Student: The target is the copper chaperone PCu(A)C from Alphaproteobacteria: MRRLFALCLVTATLAACQQAELGANDAWVRLPAVTGRPGAAYLTIRGGSEPTTLVAVSSPAAIRTELHEMKQEGGMMTMAPRRDVAVPAGQTVELKPGGIHVMLYDISPSVRAGSAVPLKLSFADGRVLEVSAKVKAAGDAD

The starting nanobody, numbered sequentially, is: DVQLQASGGGSVQAGGSLRLSCVASQNIFSFAILGWYRQVPGSQRERVALIDFEDTDYAGSVEGRFTISRDNAKNSIYLQMNNLKPEDSAVYYCRAETSKSYWGQGTQVTVSS

Structure prediction before any mutation:
């Protein structure tokens, strides 16, 4: 009886700690289909125990980055810059095609499909996350 | 699941014109990388024209003769092909690319000498 109680307490404690952690996963970059044009980065952010705000995404693989959003307004899809992305506590926020994304300007010519590049996520509360993004080609014939 | 339907192919004399159309089953064309590709049997598929965000690009062999366009309201892309040559004869495929690729089934273009 004492051994089963101790195991349950440890299991419950570990589960609670994991649910509270700010994180990011499933990061990938699509290279531009036209050389010298911008690429795009996508990822998933998992909210921690406190609400926060993503204020920047950067990479050593690109000279400049911007947060952008595809929005449907008046029956048309538009792309507009965004200053930040709210990340509510305990919620998942997706940066995906057709939604919020990161524009990558002047991607280093050494970056190749099948490689990985780091993305640095900066939050309003001063936290920084780094994730590895899988690089994908775009627009090439199969 | 997204399905693309290409149409508008046919037979034409050299110097003629054709307009290809591609309609998507879902609203994907406003944000996907959009393109036309062609393949002659026994050869690799080649990129002909594409749209990436607001940028267009063409293969050198078709530049100045072909024009890709998009109509988001009709969920369609087009390829206007002018001054057609026998070497433009191929099966033409439309494509929409996001995290994965969606291909049309193709439409045959045949240009006679």

Tutor: All structures and binding outcomes here are computed, not measured.

Student: In the binder, Asn27 has no steady contact, while Glu97 touches target Ala138 and hydrogen-bonds to Gly139's backbone. How does N27S with E97Y stack up against the start?

Tutor: Far behind it in predicted binding, with no reliable pose. Tyrosine may forfeit that hydrogen bond, though neither substitution is isolated.

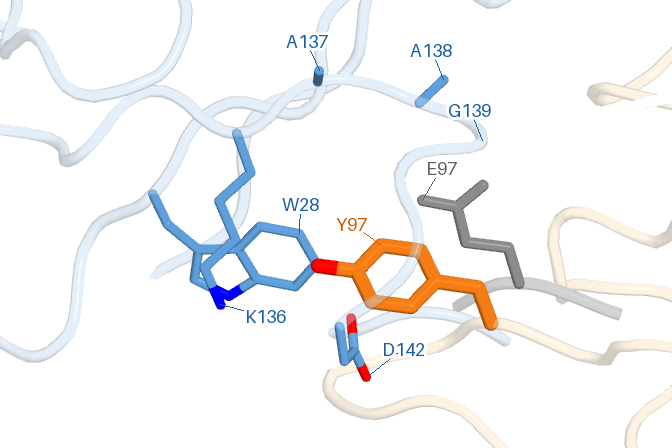
E97Y near target Ala138 and Gly139, with the old side chain gray, the new one orange and target residues blue. In every panel, a dashed line is a polar contact in that particular model; only those that persist from model to model count as bonds in the text.

Student: Binder Phe53 rests against target Arg30, Met79 and Met103. Does F53G with N27D give the target a stronger partner?

Tutor: No, a weaker one is predicted, and its placement is uncertain. Glycine probably leaves the methionines without their aromatic cover.

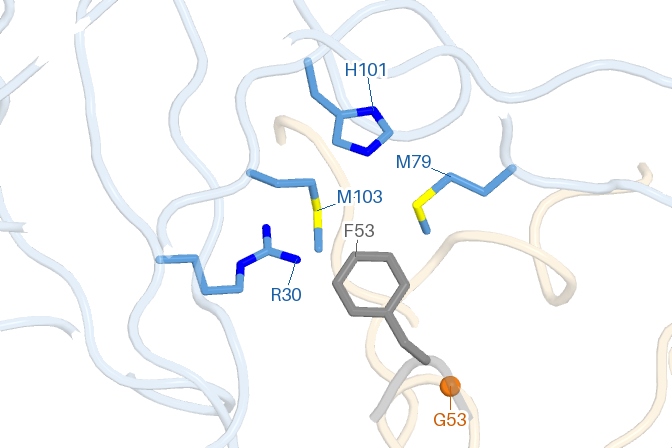
F53G near target Arg30, Met79 and Met103.

Student: Binder Arg95 hydrogen-bonds to target Asp140's backbone and forms a salt bridge with Asp142. Does R95G with N27S improve or spoil binding?

Tutor: It is predicted to spoil it badly. No dependable pose emerges, perhaps because that acidic tail loses its positive partner.

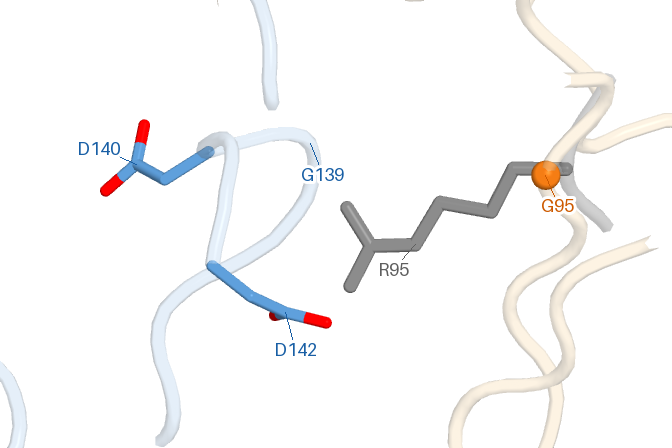
R95G, laid onto the earlier pose, near target Asp140 and Asp142.

Student: Binder Phe31 touches target Pro97 and Gly98, and binder Ile33 touches target Arg30 and Ala33. Does F31L with I33W strengthen, weaken or preserve binding?

Tutor: It weakens it greatly, by this estimate, leaving the arrangement unclear. Tryptophan may be too bulky, or leucine a poor replacement for the ring.

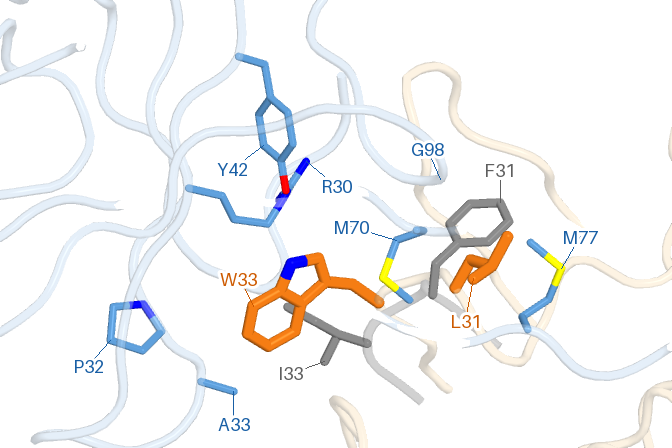
F31L and I33W near target Arg30, Ala33 and Gly98.

Student: Binder Ser30 lies against target Met77. Would S30R, together with I33A, help or hurt?

Tutor: Hurt, severely, in the prediction. Without a trustworthy pose, I can only suggest that alanine loses packing or arginine fits poorly.

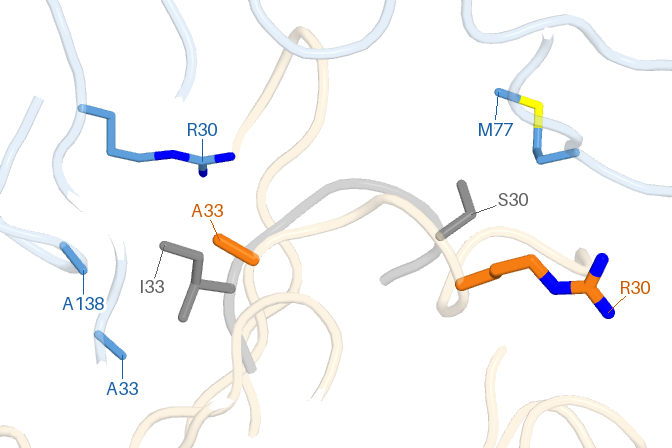
S30R and I33A near target Arg30, Ala33 and Met77.

Student: Binder Ser99 touches target Trp28. How does S99N, with R95L by the acidic tail, compare with the running best?

Tutor: It is predicted to fall far behind, with no settled pose. Leucine cannot form arginine's salt bridge, which may contribute.

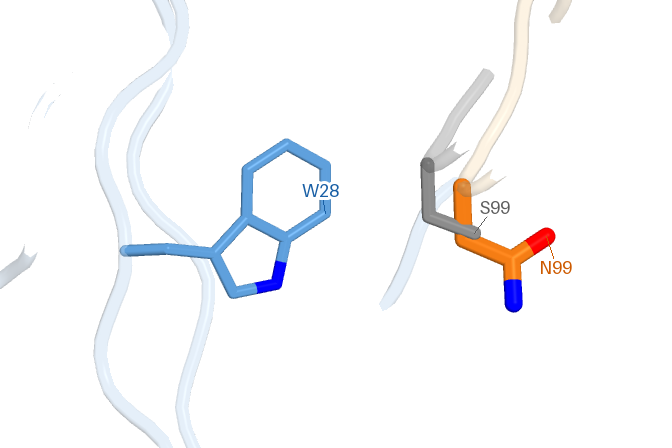
S99N, laid onto the earlier pose, near target Trp28.

Student: Do I33V, beside target Arg30 and Ala33, and S99A, beside target Trp28, make a stronger partner?

Tutor: No, a weaker one, as modelled. Valine keeps target Arg30 but trades Ala33 for Ala138, and the new alanine only grazes target Trp28, Pro97 and Lys136. Binder Arg47 also loses its hydrogen bond to target Ala33, so small trims may loosen neighbouring contacts.

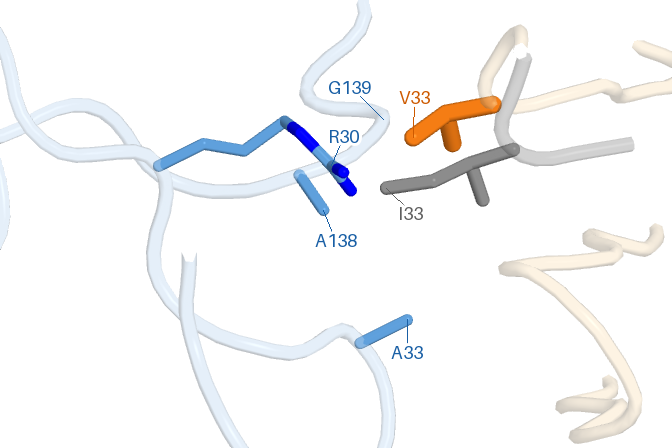
I33V near target Arg30, Ala33 and Ala138.

Student: Binder Thr56 has no consistent contact. Does T56K with I33A tend to improve or spoil binding?

Tutor: Predicted binding suffers greatly, and no convincing pose remains. Shortening the isoleucine may again cost packing, though the added charge could also matter.

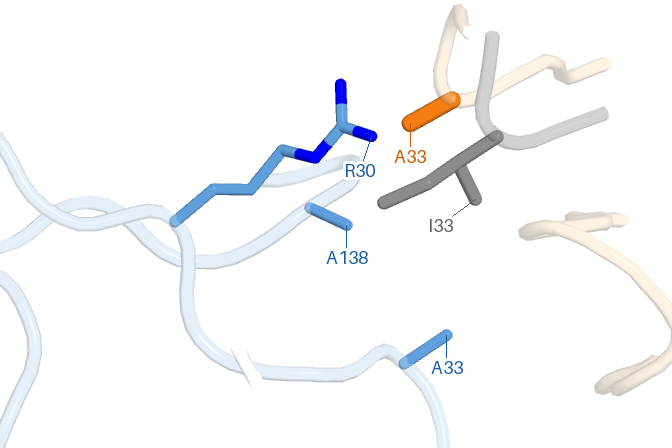
I33A near target Arg30, Ala33 and Ala138.

Student: What is your estimate for I33K, next to target Arg30, with R95K, next to target Asp140 and Asp142?

Tutor: Much weaker predicted binding, with unresolved contacts. Binder Lys33 may repel target Arg30, while Lys95 keeps the charge but lacks arginine's hydrogen-bonding geometry.

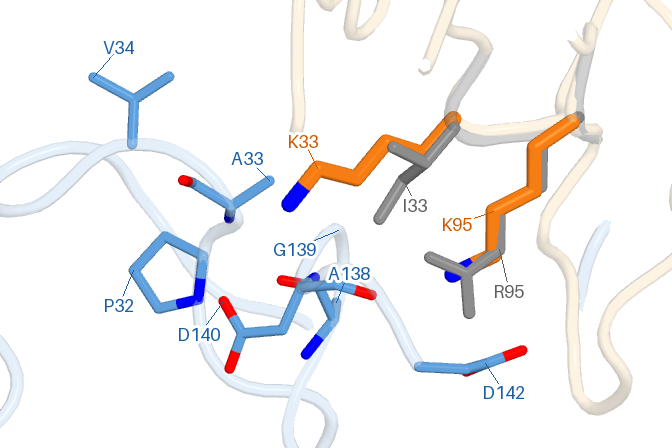
I33K and R95K, laid onto the earlier pose, near target Ala33, Asp140 and Asp142.

Student: Binder Asp55 forms a salt bridge with target Arg37. Would D55Q with R95N help or hurt?

Tutor: They are expected to hurt a great deal. The pose is uncertain, but both substitutions remove a charge that was paired with the target.

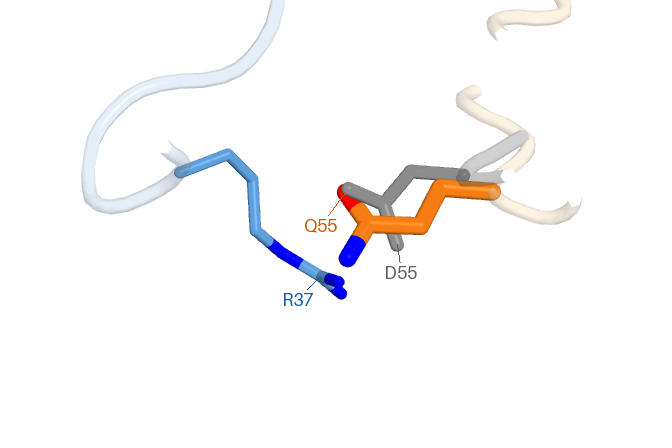
D55Q, laid onto the earlier pose, near target Arg37.

Student: Where does R95S with S99V stand, changing the residues against the target's tail and Trp28?

Tutor: Far behind, by prediction, and without a reliable pose. Every Arg95 replacement has fared very poorly, which suggests it matters, although none comes alone. The start remains the running best.

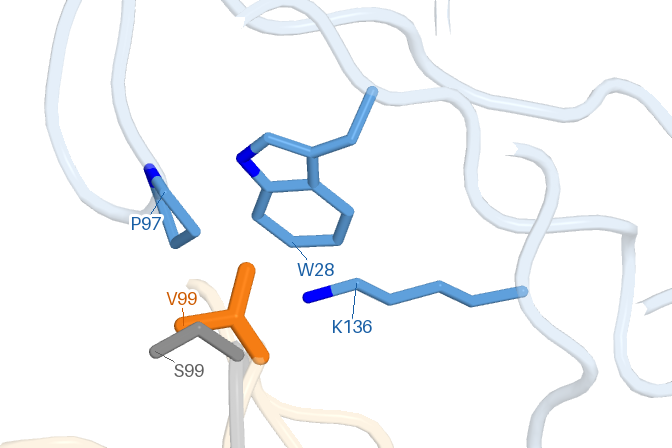
S99V, laid onto the earlier pose, near target Trp28, Pro97 and Lys136.

Student: Do S30V and S99R, replacing the serines against target Met77 and Trp28, give a stronger partner?

Tutor: Yes, a far stronger one is predicted, and it becomes the running best. Arg99 lies against target Trp28, plausibly because a long cationic side chain suits an aromatic face. Val30 only brushes target Pro97, but its loop's contacts shift: binder Phe29 meets target Met77 and binder Ala32 meets target Arg30 and Pro97, while binder Phe31 lets go and Ile33 leaves target Ala33. Either substitution could drive the gain.

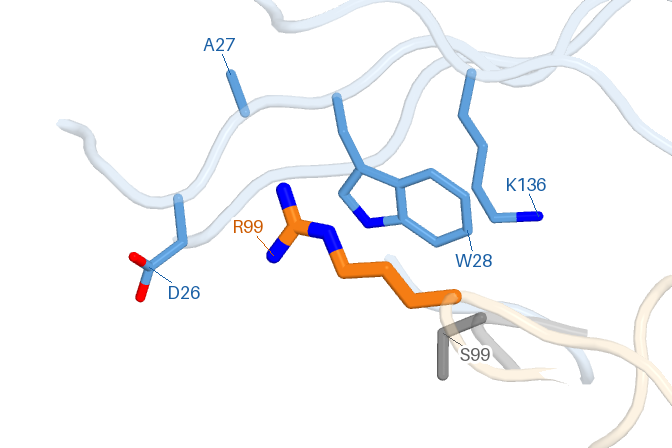
S99R near target Trp28 and Lys136.

Student: Here binder Glu54 touches target Met79 and hydrogen-bonds to its backbone. Does E54F, with R99A at the Trp28 contact, improve or spoil binding?

Tutor: It spoils predicted binding badly, leaving no clear pose. Phenylalanine's side chain cannot make that bond, and alanine offers target Trp28 little, so both may contribute.

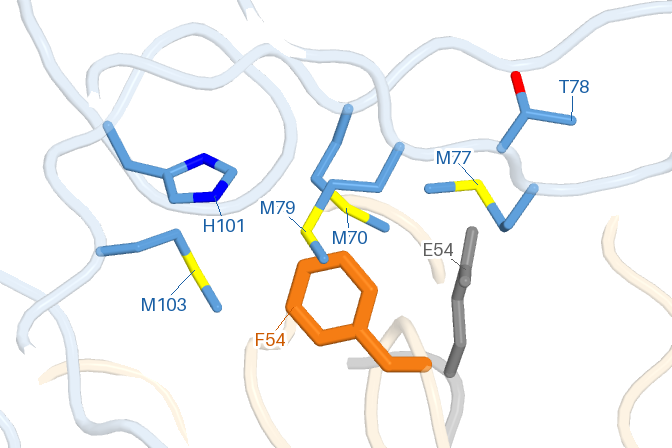
E54F, laid onto the earlier pose, near target Met77, Thr78 and Met79.

Student: Binder Asp55 still pairs with target Arg37, and binder Thr98 skims target Trp28, Pro97 and Lys136. Does D55W with T98M strengthen, weaken or preserve binding?

Tutor: It strengthens it, by this estimate, and both carry forward. Trp55 spreads over target Arg37, Pro38, Met79 and Met103, while Met98 only skims target Trp28 and Lys136. The broad ring may outweigh losing the salt bridge, along with binder Ile33's contact with target Arg30 and binder Asn72's with target Met77.

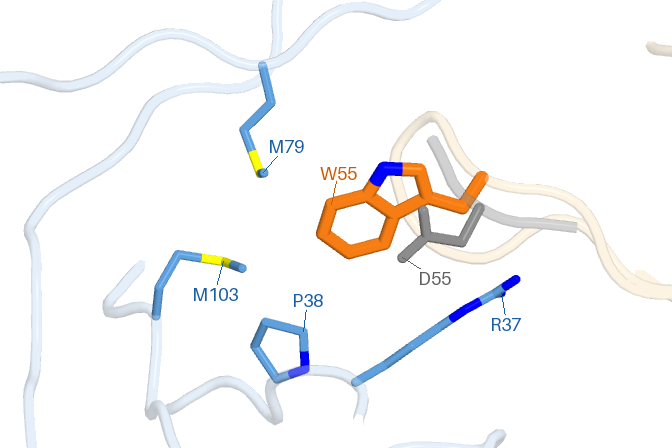
D55W near target Arg37, Pro38, Met79 and Met103.

Student: Binder Ala32 sits against target Arg30 and Pro97. Would A32V help or hurt?

Tutor: Hurt, and greatly, according to the prediction. No credible pose survives this single substitution, suggesting there is no room for a branched side chain.

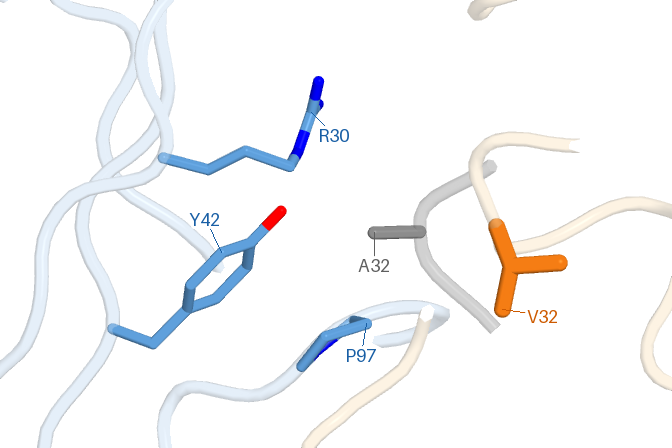
A32V near target Arg30, Tyr42 and Pro97.

Student: Binder Trp55 covers the patch around target Pro38, and binder Thr56 now makes a backbone hydrogen bond to target Arg37. How does W55D with T56K stack up?

Tutor: Far behind the running best, as computed. Asp55 regains the salt bridge and touches target Val34, but abandons Pro38, Met79 and Met103. Lys56 hardly reaches target Val34. Binder Phe29 and Ala32 lose contacts as Val30 and Phe31 gain them. This fits packing being worth more than charge at position 55, though lysine may share the blame.

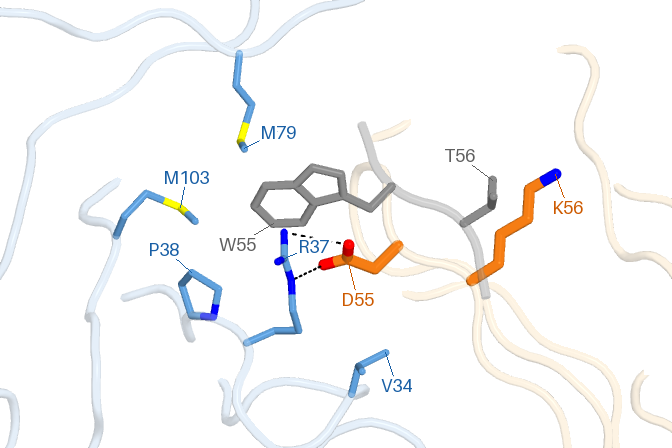
W55D and T56K near target Val34, Arg37 and Pro38.

Student: Binder Asp52 forms a salt bridge with target Arg30. Does D52E give a stronger partner?

Tutor: Yes, a stronger one is predicted, and it becomes the running best. Glu52 keeps the bridge, presses against target Arg30 and Ala33, and hydrogen-bonds to Ala33's backbone. Binder Asn72 regains target Met77, while binder Phe53 leaves target Arg30. The extra methylene probably lets the same charge reach both partners.

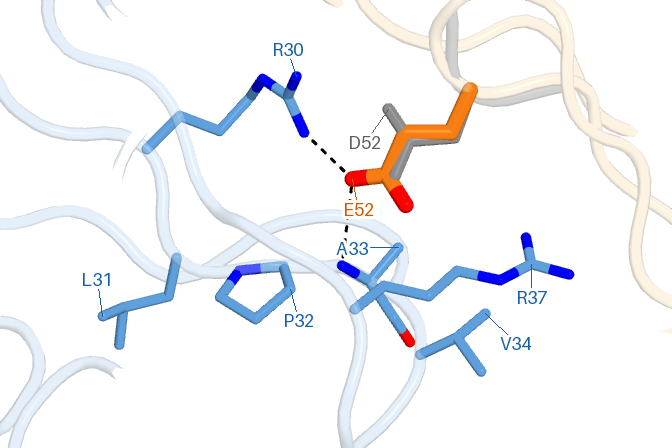
D52E near target Arg30 and Ala33.

Student: Which design is best overall?

Tutor: The one carrying S30V, D52E, D55W, T98M and S99R, predicted to bind far better than the start: DVQLQASGGGSVQAGGSLRLSCVASQNIFVFAILGWYRQVPGSQRERVALIEFEWTDYAGSVEGRFTISRDNAKNSIYLQMNNLKPEDSAVYYCRAEMRKSYWGQGTQVTVSS

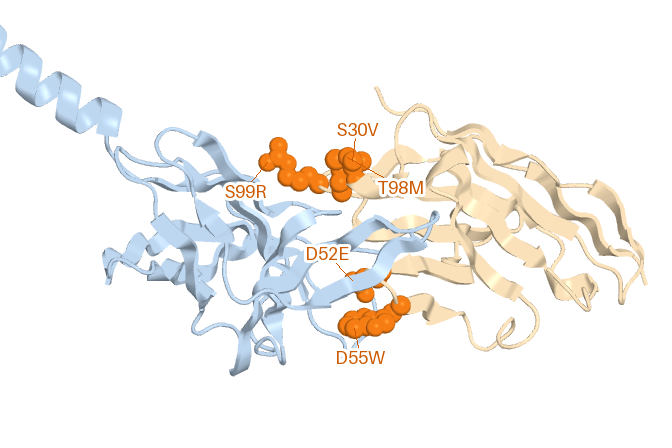
The final complex, with the target pale blue, the binder pale orange and the substituted side chains as orange spheres.

Student: What does this target want from a binder?

Tutor: The predictions favor aromatic residues at binder positions 53 and 55 over target Met79 and Met103, glutamate at 52 for target Arg30, and arginine at 99 against target Trp28. They favor keeping the binder's small Ala32 and hydrophobic Ile33, with Phe29 on target Met77, and its Tyr37, Arg47, Glu54, Arg95 and Glu97 hydrogen-bonding to the target's backbone.

They disfavor enlarging position 32, replacing Ile33 or Arg95, and stripping away those aromatic or hydrogen-bonding side chains. Only positions 32 and 52 are changed alone, so the other preferences are inferred from paired substitutions and modelled contacts.